Biochemist: The target is a CcdB family protein from Alphaproteobacteria, with this sequence: MAQYDVWALTEGDWVVDVQSDLLEPANTRVVVPLIAPDPAGRTLQRLNPILKVEADRLLLATQLIGAVRRSDLKRKIGSVSDQADAITAALDMLITGF

The binder is an antibody Fv, starting as: VH: EVQLVESGGGLIQPGGSLRLSCAASGFTFSDYWMSWVRQAPGKGLEWVSVITDEGSIYYADSVKGRFTISRDNSKNTLYLQMSSLRAEDTAVYYCARGYMKVMDYWGQGTMVTVSS VL: DIQMTQSPFTLSASVGDRVTITCRASQSIRWHLNWYQQKPGKAPKLLIYAIMYQVSGVPSRFSGSESGTDFTLTISSLQPEDFATYYCQQDYSYPYTFGQGTKVEIK

Co-folded model of the target and the binder:
């Protein structure tokens, strides 16, 4: 598994793996949920970017970052490595405020 | 504008059958999960069933084997076929649209009364 | 099945009060916690999904949070239109389940 892979935990329950590839052998993964977009735009765009995942547009729920077991990652949906800059900016905002 | 209009409720004897319909408009019906949720008079909410956009179907244990959810994407309509009805099935039945799991819009419901 | 336990069952409050409603899941549900508002004779209306994310049109006085095993809905300054019954709901695993509800009444 690689950084920025998108996984299903259950049907309709997707996460982005944001863990560094240097830590690939770990038995846990740091993930951020992908949830329904907020059409009202109440979230900060930098903190909660909308990502394109296959044919879907999903909100990166950066504030809900957490760890799951490798075994919880059931099916690989795809990758959002082409949107890594937006994800990195969201994580930077969450952690450092910059 | 999103609309969900339930119909087909009424009074039925125990052991009887009813088919509920939910007519949808204002959104691309085939892209959404669709659910039934019920509420007995004066009681809380109970999830009944869901059918996903890909056709996967799940039921609450209390209705499994007696209720059948289905959808007709060409008619923008969700159905609930209810059989072997019991007094405890008496409730307002709501149709709800889901952006995946999240039930973000609900109809106004149709009343089903199961009484002898 | 995952039980969702709400407290309090009934809450009396005045306009302007800060109101807090608590919901506890019988097991981990990760972020799969939604809040609904229901007024008498009306359908439920989704307020908050995934613990803290507001649906379009929901006033900013409504917020959701998590602490330990508890999920909390807070109304920072209660308004006349906020007197209703509130439900938490998990969508982590089937069957999806609701709390018993919290009726917020005028004092």
């Amino acid at each position: 598994m690689a950084q920025y892979d998108v996984w299903a935990l259950t049907e309709g329950d997707w996460v982005v793996d944001v863990q560094s590839d240097l830590l690939e052998p770990a038995n846990t993964r740091v993930v951020v949920p992908l949830i329904a977009p907020d059409p009202a735009g109440r979230t900060l765009q930098r903190l909660n970017p909308i990502l394109k995942v296959e044919a879907d547009r999903l909100l990166l729920a950066t504030q809900l970052i957490g760890a799951v077991r490798r075994s919880d990652l059931k099916r690989k949906i795809g990758s959002v490595s082409d949107q890594a800059d937006a994800i990195t900016a969201a994580l930077d905002m969450l952690i450092t405020g910059f | 504008e999103v609309q969900l209009v339930e119909s087909g409720g009424g009074l039925i004897q125990p052991g009887g059958s009813l088919r509920l319909s939910c007519a949808a408009s204002g959104f691309t019906f085939s892209d959404y999960w669709m659910s039934w949720v019920r509420q007995a008079p004066g009681k809380g909410l109970e999830w009944v069933s869901v059918i996903t956009d890909e056709g996967s179907i799940y039921y609450a244990d209390s209705v499994k084997g007696r209720f059948t959810i289905s959808r007709d994407n060409s008619k923008n309509t969700l159905y609930l076929q209810m059989s072997s009805l019991r007094a405890e099935d008496t409730a307002v039945y709501y149709c709800a649209r889901g952006y995946m799991k999240v039930m973000d819009y609900w109809g106004q419901g149709t009343m089903v009364t199961v009484s002898s | 099945d995952i039980q969702m336990t709400q407290s309090p069952f009934t809450l009396s409050a005045s306009v302007g009060d800060r109101v807090t409603i608590t919901c506890r899941a019988s097991q981990s549900i990760r972020w799969h916690l939604n809040w609904y508002q229901q007024k008498p004779g009306k359908a439920p209306k989704l307020l908050i999904y995934a613990i803290m994310y507001q649906v379009s049109g929901v006033p900013s006085r409504f917020s959701g949070s998590e602490s330990g095993t508890d999920f909390t809905l807070t109304i920072s300054s209660l308004q006349p239109e906020d007197f209703a019954t509130y439900y938490c709901q998990q969508d982590y695993s089937y069957p999806y389940t609701f709390g018993q509800g919290t009726k917020v009444e005028i004092k």

Where does it sit?

Structural biologist: Across target strands and loops, where hydrophobic I35, A36 and L64 accompany acidic E11 and D13. All structures and binding effects here are computational predictions, not measurements. Numbering is sequential along each chain, and antibody residues are marked heavy or light.

Biochemist: Does a design with heavy T52R and light Y49E bind less or more avidly than the start?

Structural biologist: Less avidly, by prediction. Heavy R52 gains a salt bridge to target E11, but light E49, in the framework, loses the tyrosine's packing and hydrogen bond with target A36. Either replacement could be responsible. The start remains our baseline, the best design so far.

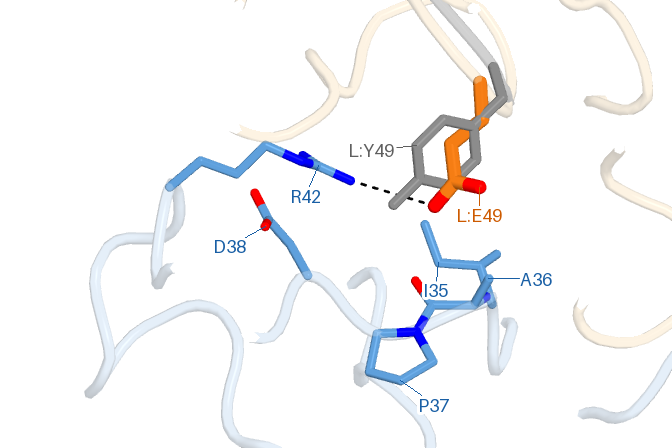
Light Y49E near target I35 and A36, with the old side chain gray, the new orange and target residues blue. Dashes in these pictures mark polar contacts in a single prediction; the description keeps to bonds found in a majority of the models.

Biochemist: Do light R30V and S56T leave binding intact?

Structural biologist: No, they impair predicted binding. Light T56 adds hydrogen bonds to target D38, but light V30 gives up the arginine's contact with target L9 and salt bridge to D72. That loss may outweigh the gain.

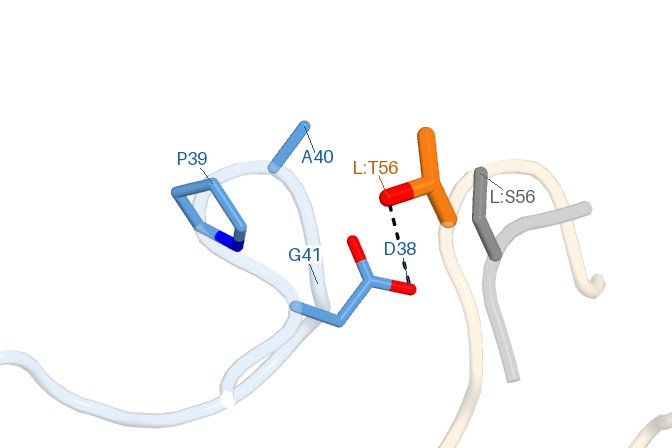
Light S56T beside target D38 and A40.

Biochemist: Does heavy D53K weaken or strengthen binding?

Structural biologist: It strengthens predicted binding greatly. The aspartate in CDR-H2 has no stable partner, whereas lysine forms a salt bridge with target D56, which heavy Y99 now also hydrogen-bonds. Offering a positive charge to that carboxylate probably explains the gain. This becomes the baseline.

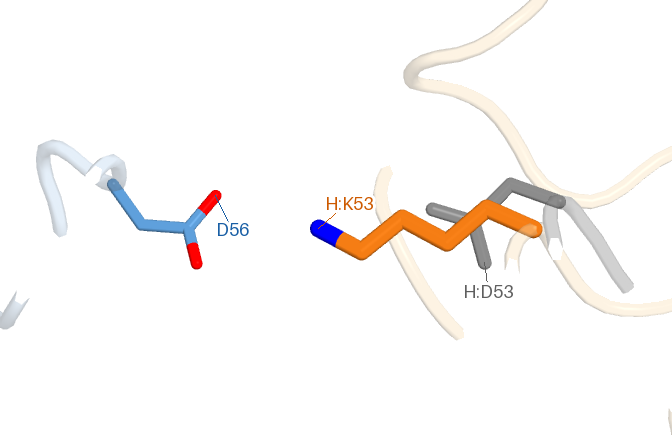
Heavy D53K with target D56.

Biochemist: With heavy M100V and light Q54P, is binding less or more avid?

Structural biologist: Less avid in the model. In CDR-H3, heavy M100 reaches target G12, W14 and L58, while the shorter valine keeps only G12. Light P54 touches target R42 without the glutamine's hydrogen bond, and heavy Y99 lets go of target D56.

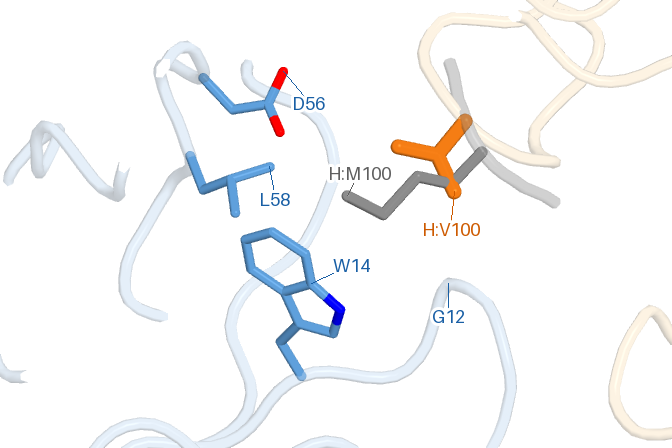
Heavy M100V near target G12, W14 and L58.

Biochemist: Does binding survive heavy M100Y with light Y49V?

Structural biologist: Yes, predicted binding is essentially untouched. Heavy Y100 hydrogen-bonds target D56, but the heavy K53 salt bridge disappears, and light V49 loses target A36 and only grazes I35. Gains and losses may cancel, and the baseline stays.

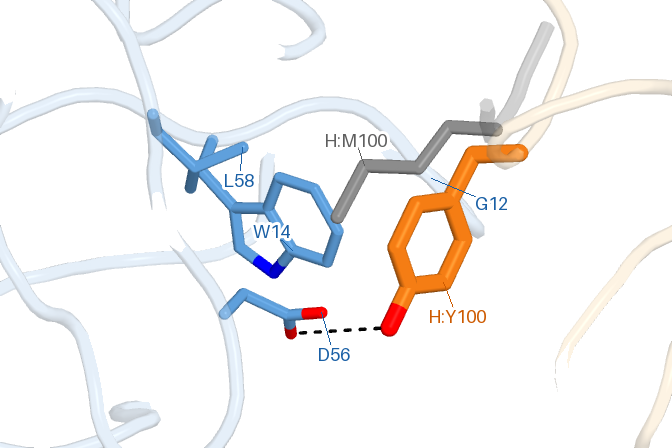
Heavy M100Y near target W14 and D56.

Biochemist: Does light S56R weaken or strengthen binding?

Structural biologist: Neither; the prediction is steady. This CDR-L2 position trades its backbone hydrogen bond to target D38, and its contact with A40, for a bond between its backbone and that of target P39. Reliance on the main chain may explain the tolerance. Serine stays.

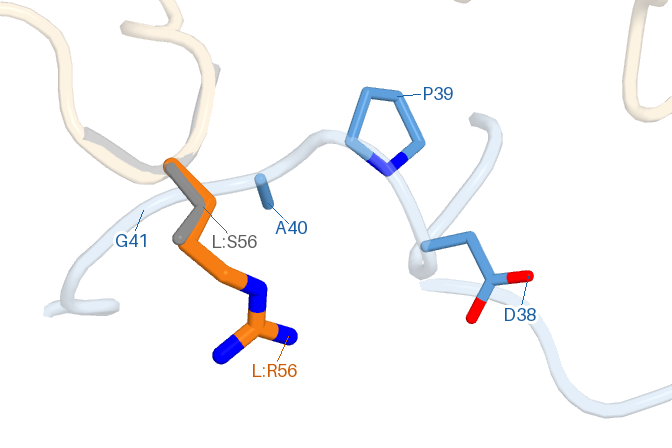
Light S56R beside target D38, P39 and A40.

Biochemist: Is the heavy K53Q design less or more avid than the baseline?

Structural biologist: Less avid, as computed. Neutral glutamine loses the salt bridge to target D56 and finds no lasting substitute. That suggests the position needs positive charge, beyond a long polar side chain.

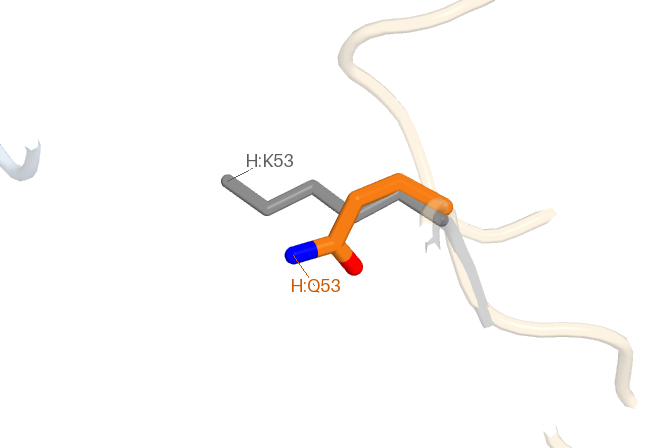
Heavy K53Q, with the old binder laid onto the new pose and no target residue close enough to draw.

Biochemist: Do heavy Y99K and light A50G, Y53R and Y94V leave binding intact?

Structural biologist: No, predicted binding suffers badly. In the baseline, heavy Y99 lies against target A36 and P37, light A50 and Y53 cover target I35, and light Y94 skims target E11. Removing so much nonpolar surface could be costly, but the new pose is too uncertain to interpret.

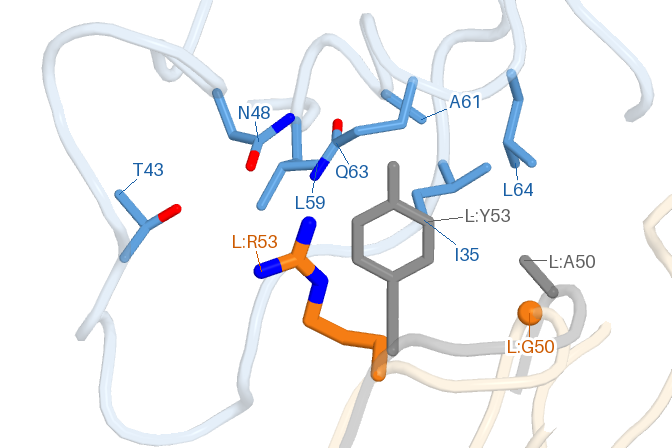
Light Y53R and A50G near target I35, A61 and L64.

Biochemist: Do heavy D33 in place of tryptophan, that is W33D, heavy M100V, and light Y53F and S93T weaken or strengthen binding?

Structural biologist: They strengthen it in the model, and the pose shifts. Heavy D33 loses the tryptophan's contacts with target E11 and G12, while heavy V100 moves to target A36. Light F53 keeps most of the hydrophobic patch without the hydrogen bond to target Q63, and light T93 newly touches target E11.

Heavy K101 now bonds to the target E11 backbone, and acidic heavy E54 no longer sits near that glutamate, perhaps easing repulsion. No single replacement can take the credit; all four enter the baseline.

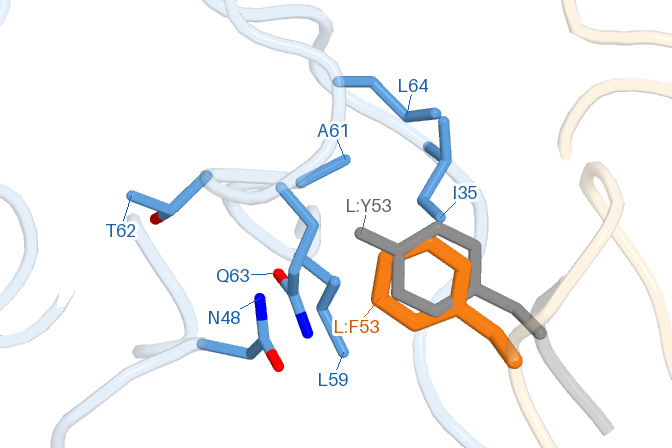
Light Y53F among target I35, L59, Q63 and L64.

Biochemist: Do heavy D104L and light R30Y make binding less or more avid?

Structural biologist: Far less avid, by prediction. Heavy L104 still touches target P39. Light Y30 in CDR-L1 keeps target L9 but loses the arginine's hydrogen bonds to T10 and salt bridge to D13, which seems the likelier cause.

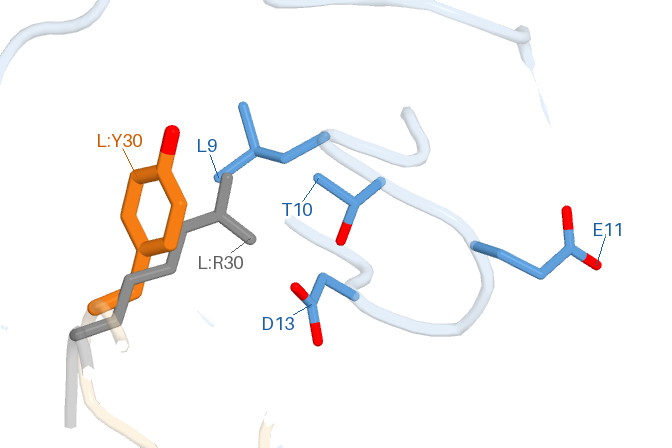
Light R30Y near target L9, T10 and D13.

Biochemist: Is binding preserved with light W31P, F53Y, S56G and Y92G?

Structural biologist: No, modelled binding drops sharply. Light P31 keeps target P33 but loses the tryptophan's reach to D13, I35 and L64. The glycines surrender a side-chain hydrogen bond to target D38 and most contact with E11. Light Y53 regains its bond to target Q63, apparently without compensating.

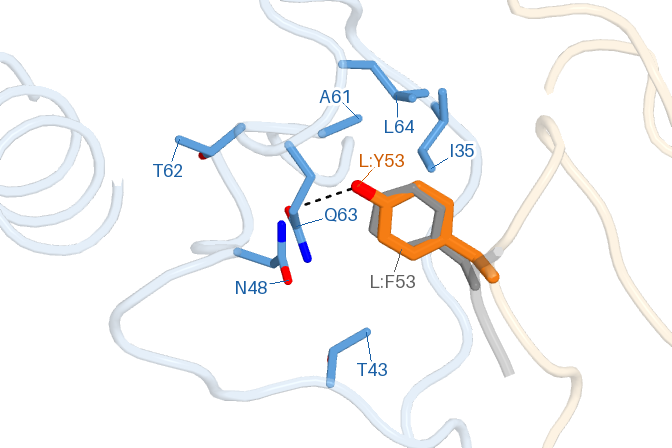
Light F53Y near target I35, T43 and Q63.

Biochemist: Do heavy D104M and light V55L weaken or strengthen binding?

Structural biologist: They strengthen computed binding. Both positions, in CDR-H3 and CDR-L2, switch from target P39 to D38, and light S56 gains a hydrogen bond to the target A40 backbone. Removing a negative charge near this acidic loop may help, as may longer nonpolar side chains. Both join the baseline.

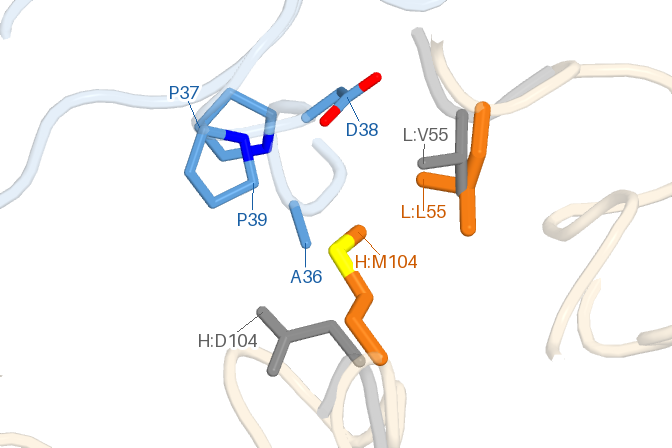
Heavy D104M and light V55L beside target D38 and P39.

Biochemist: Does the design with heavy Y99K and light S56N bind less or more avidly?

Structural biologist: Much less avidly, the model predicts. Heavy K99 keeps neither the ring's contacts with target A36 and P37 nor its hydrogen bond to D56, despite the complementary charge. Light N56 retains the backbone bond to target D38 but loses serine's other hydrogen bonds.

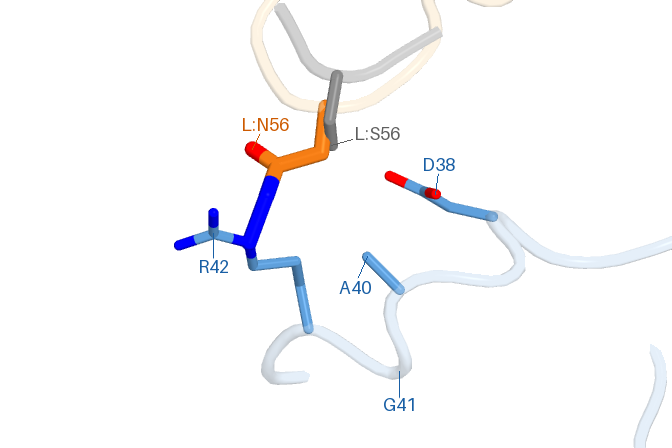
Light S56N near target D38 and A40.

Biochemist: Do heavy V100A and light Y92F leave binding intact?

Structural biologist: Yes, it is predicted to be about the same. Heavy A100 still meets target A36, and light F92 in CDR-L3 still rests against target E11. The valine's bulk and tyrosine's hydroxyl look dispensable, though neither replacement is kept.

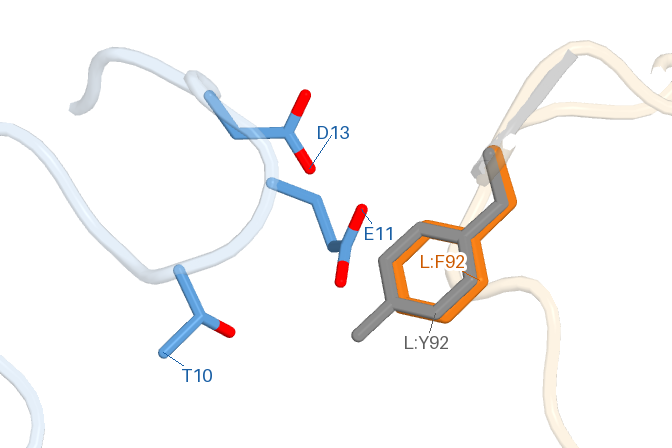
Light Y92F beside target T10, E11 and D13.

Biochemist: Is binding weaker or stronger with heavy Y105S and light R30G, Y49L and S56I?

Structural biologist: Far weaker, as computed. Heavy Y105 only brushes target P39, but the original light residues hydrogen-bond target T10, A36 and D38, respectively. Losing those polar side chains may matter, although there is no reliable pose to confirm it.

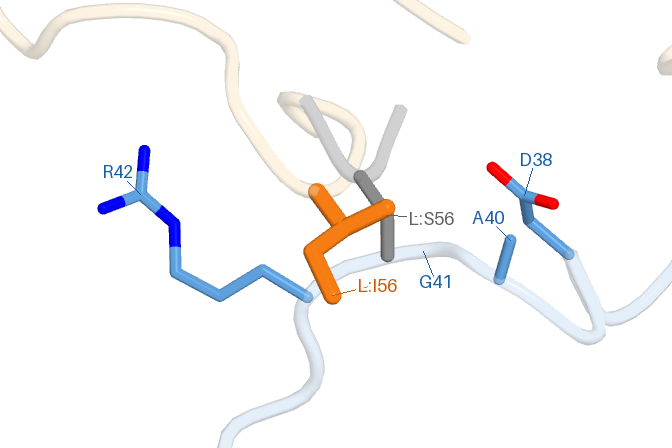
Light S56I near target D38, A40 and R42.

Biochemist: Does light Y92D alone bind less or more avidly?

Structural biologist: Less avidly, by prediction. A ring lying against target E11 gives way to a carboxylate near target D13, and light R30 loses its bond to the target T10 backbone. Repulsion and lost packing plausibly both contribute.

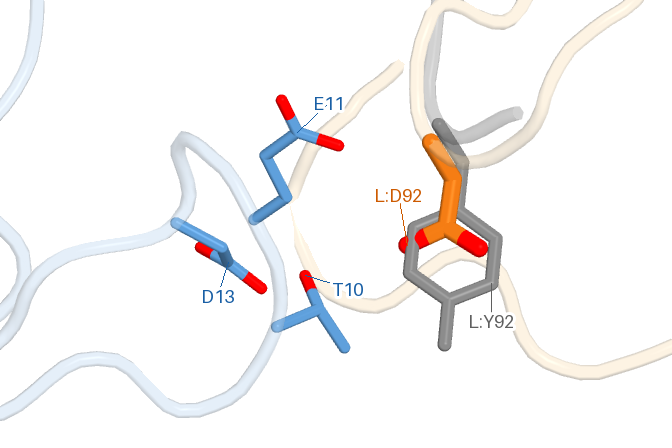
Light Y92D near target E11 and D13.

Biochemist: Does binding hold with light S56V and Y92W?

Structural biologist: No, it is expected to weaken. Light V56 lies along target D38, A40 and G41 but has no hydroxyl for hydrogen bonding. The bulkier light W92 moves from target E11 to T10, perhaps displacing light R30, which loses its bonds to target T10 and D13.

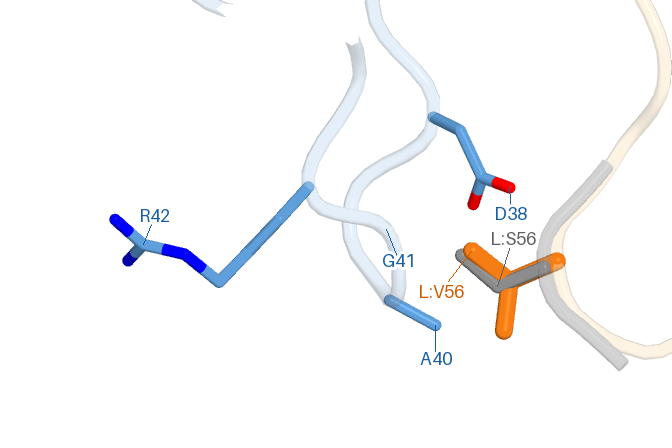
Light S56V beside target D38, A40 and G41.

Biochemist: Do heavy V102D and light F53L weaken or strengthen binding?

Structural biologist: They weaken predicted binding greatly. Heavy D102 exchanges valine's contact with target A36 for a negative charge near target D38. Light L53 retains target I35 but loses L59, A61, Q63 and L64. Either change could be damaging.

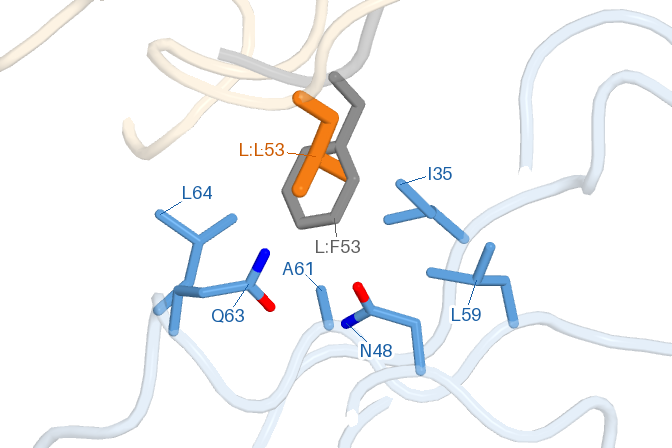
Light F53L among target I35, L59, A61 and L64.

Biochemist: Which design is best overall?

Structural biologist: The one carrying heavy W33D, D53K, M100V and D104M with light Y53F, V55L and S93T. It is predicted to bind far better than the start, with a confidently modelled interface.

Its sequence is: VH: EVQLVESGGGLIQPGGSLRLSCAASGFTFSDYDMSWVRQAPGKGLEWVSVITKEGSIYYADSVKGRFTISRDNSKNTLYLQMSSLRAEDTAVYYCARGYVKVMMYWGQGTMVTVSS VL: DIQMTQSPFTLSASVGDRVTITCRASQSIRWHLNWYQQKPGKAPKLLIYAIMFQLSGVPSRFSGSESGTDFTLTISSLQPEDFATYYCQQDYTYPYTFGQGTKVEIK

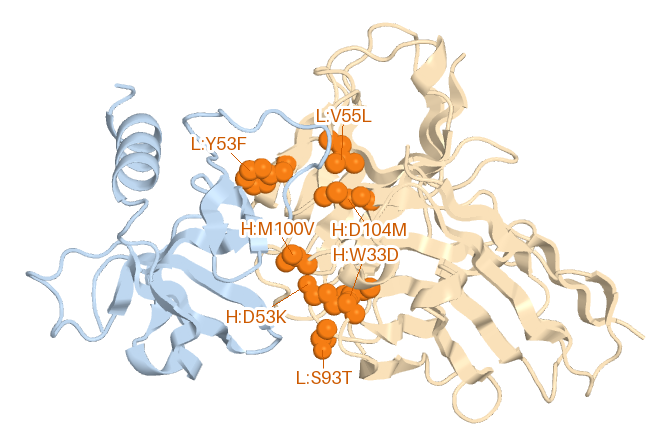
The whole final complex, with the target pale blue, the binder pale orange and side chains that differ from the start as orange spheres.

Biochemist: What does this target want from a binder?

Structural biologist: The predictions favor positive charges placed against its acids. The clearest case is heavy K53 facing target D56, where lysine beats both aspartate and glutamine as a lone replacement. Light R30 and heavy K101 similarly pair with target D13.

They also favor broad aromatic coverage: light W31 and F53 around target L64, light Y49 over target I35 and A36, heavy Y99 against target A36 and P37, and tyrosine or phenylalanine at light 92. Nonpolar heavy V102, heavy M104 and light L55 suit the target loop from A36 to D38. Light S56 hydrogen-bonds that loop, although arginine is tolerated in an earlier baseline. Most of these preferences come from combined replacements, so they are less certain individually.

The changes to avoid, on these predictions, are adding carboxylates near target D13 or D38, giving up light R30, and trading the central aromatic rings for smaller or charged side chains.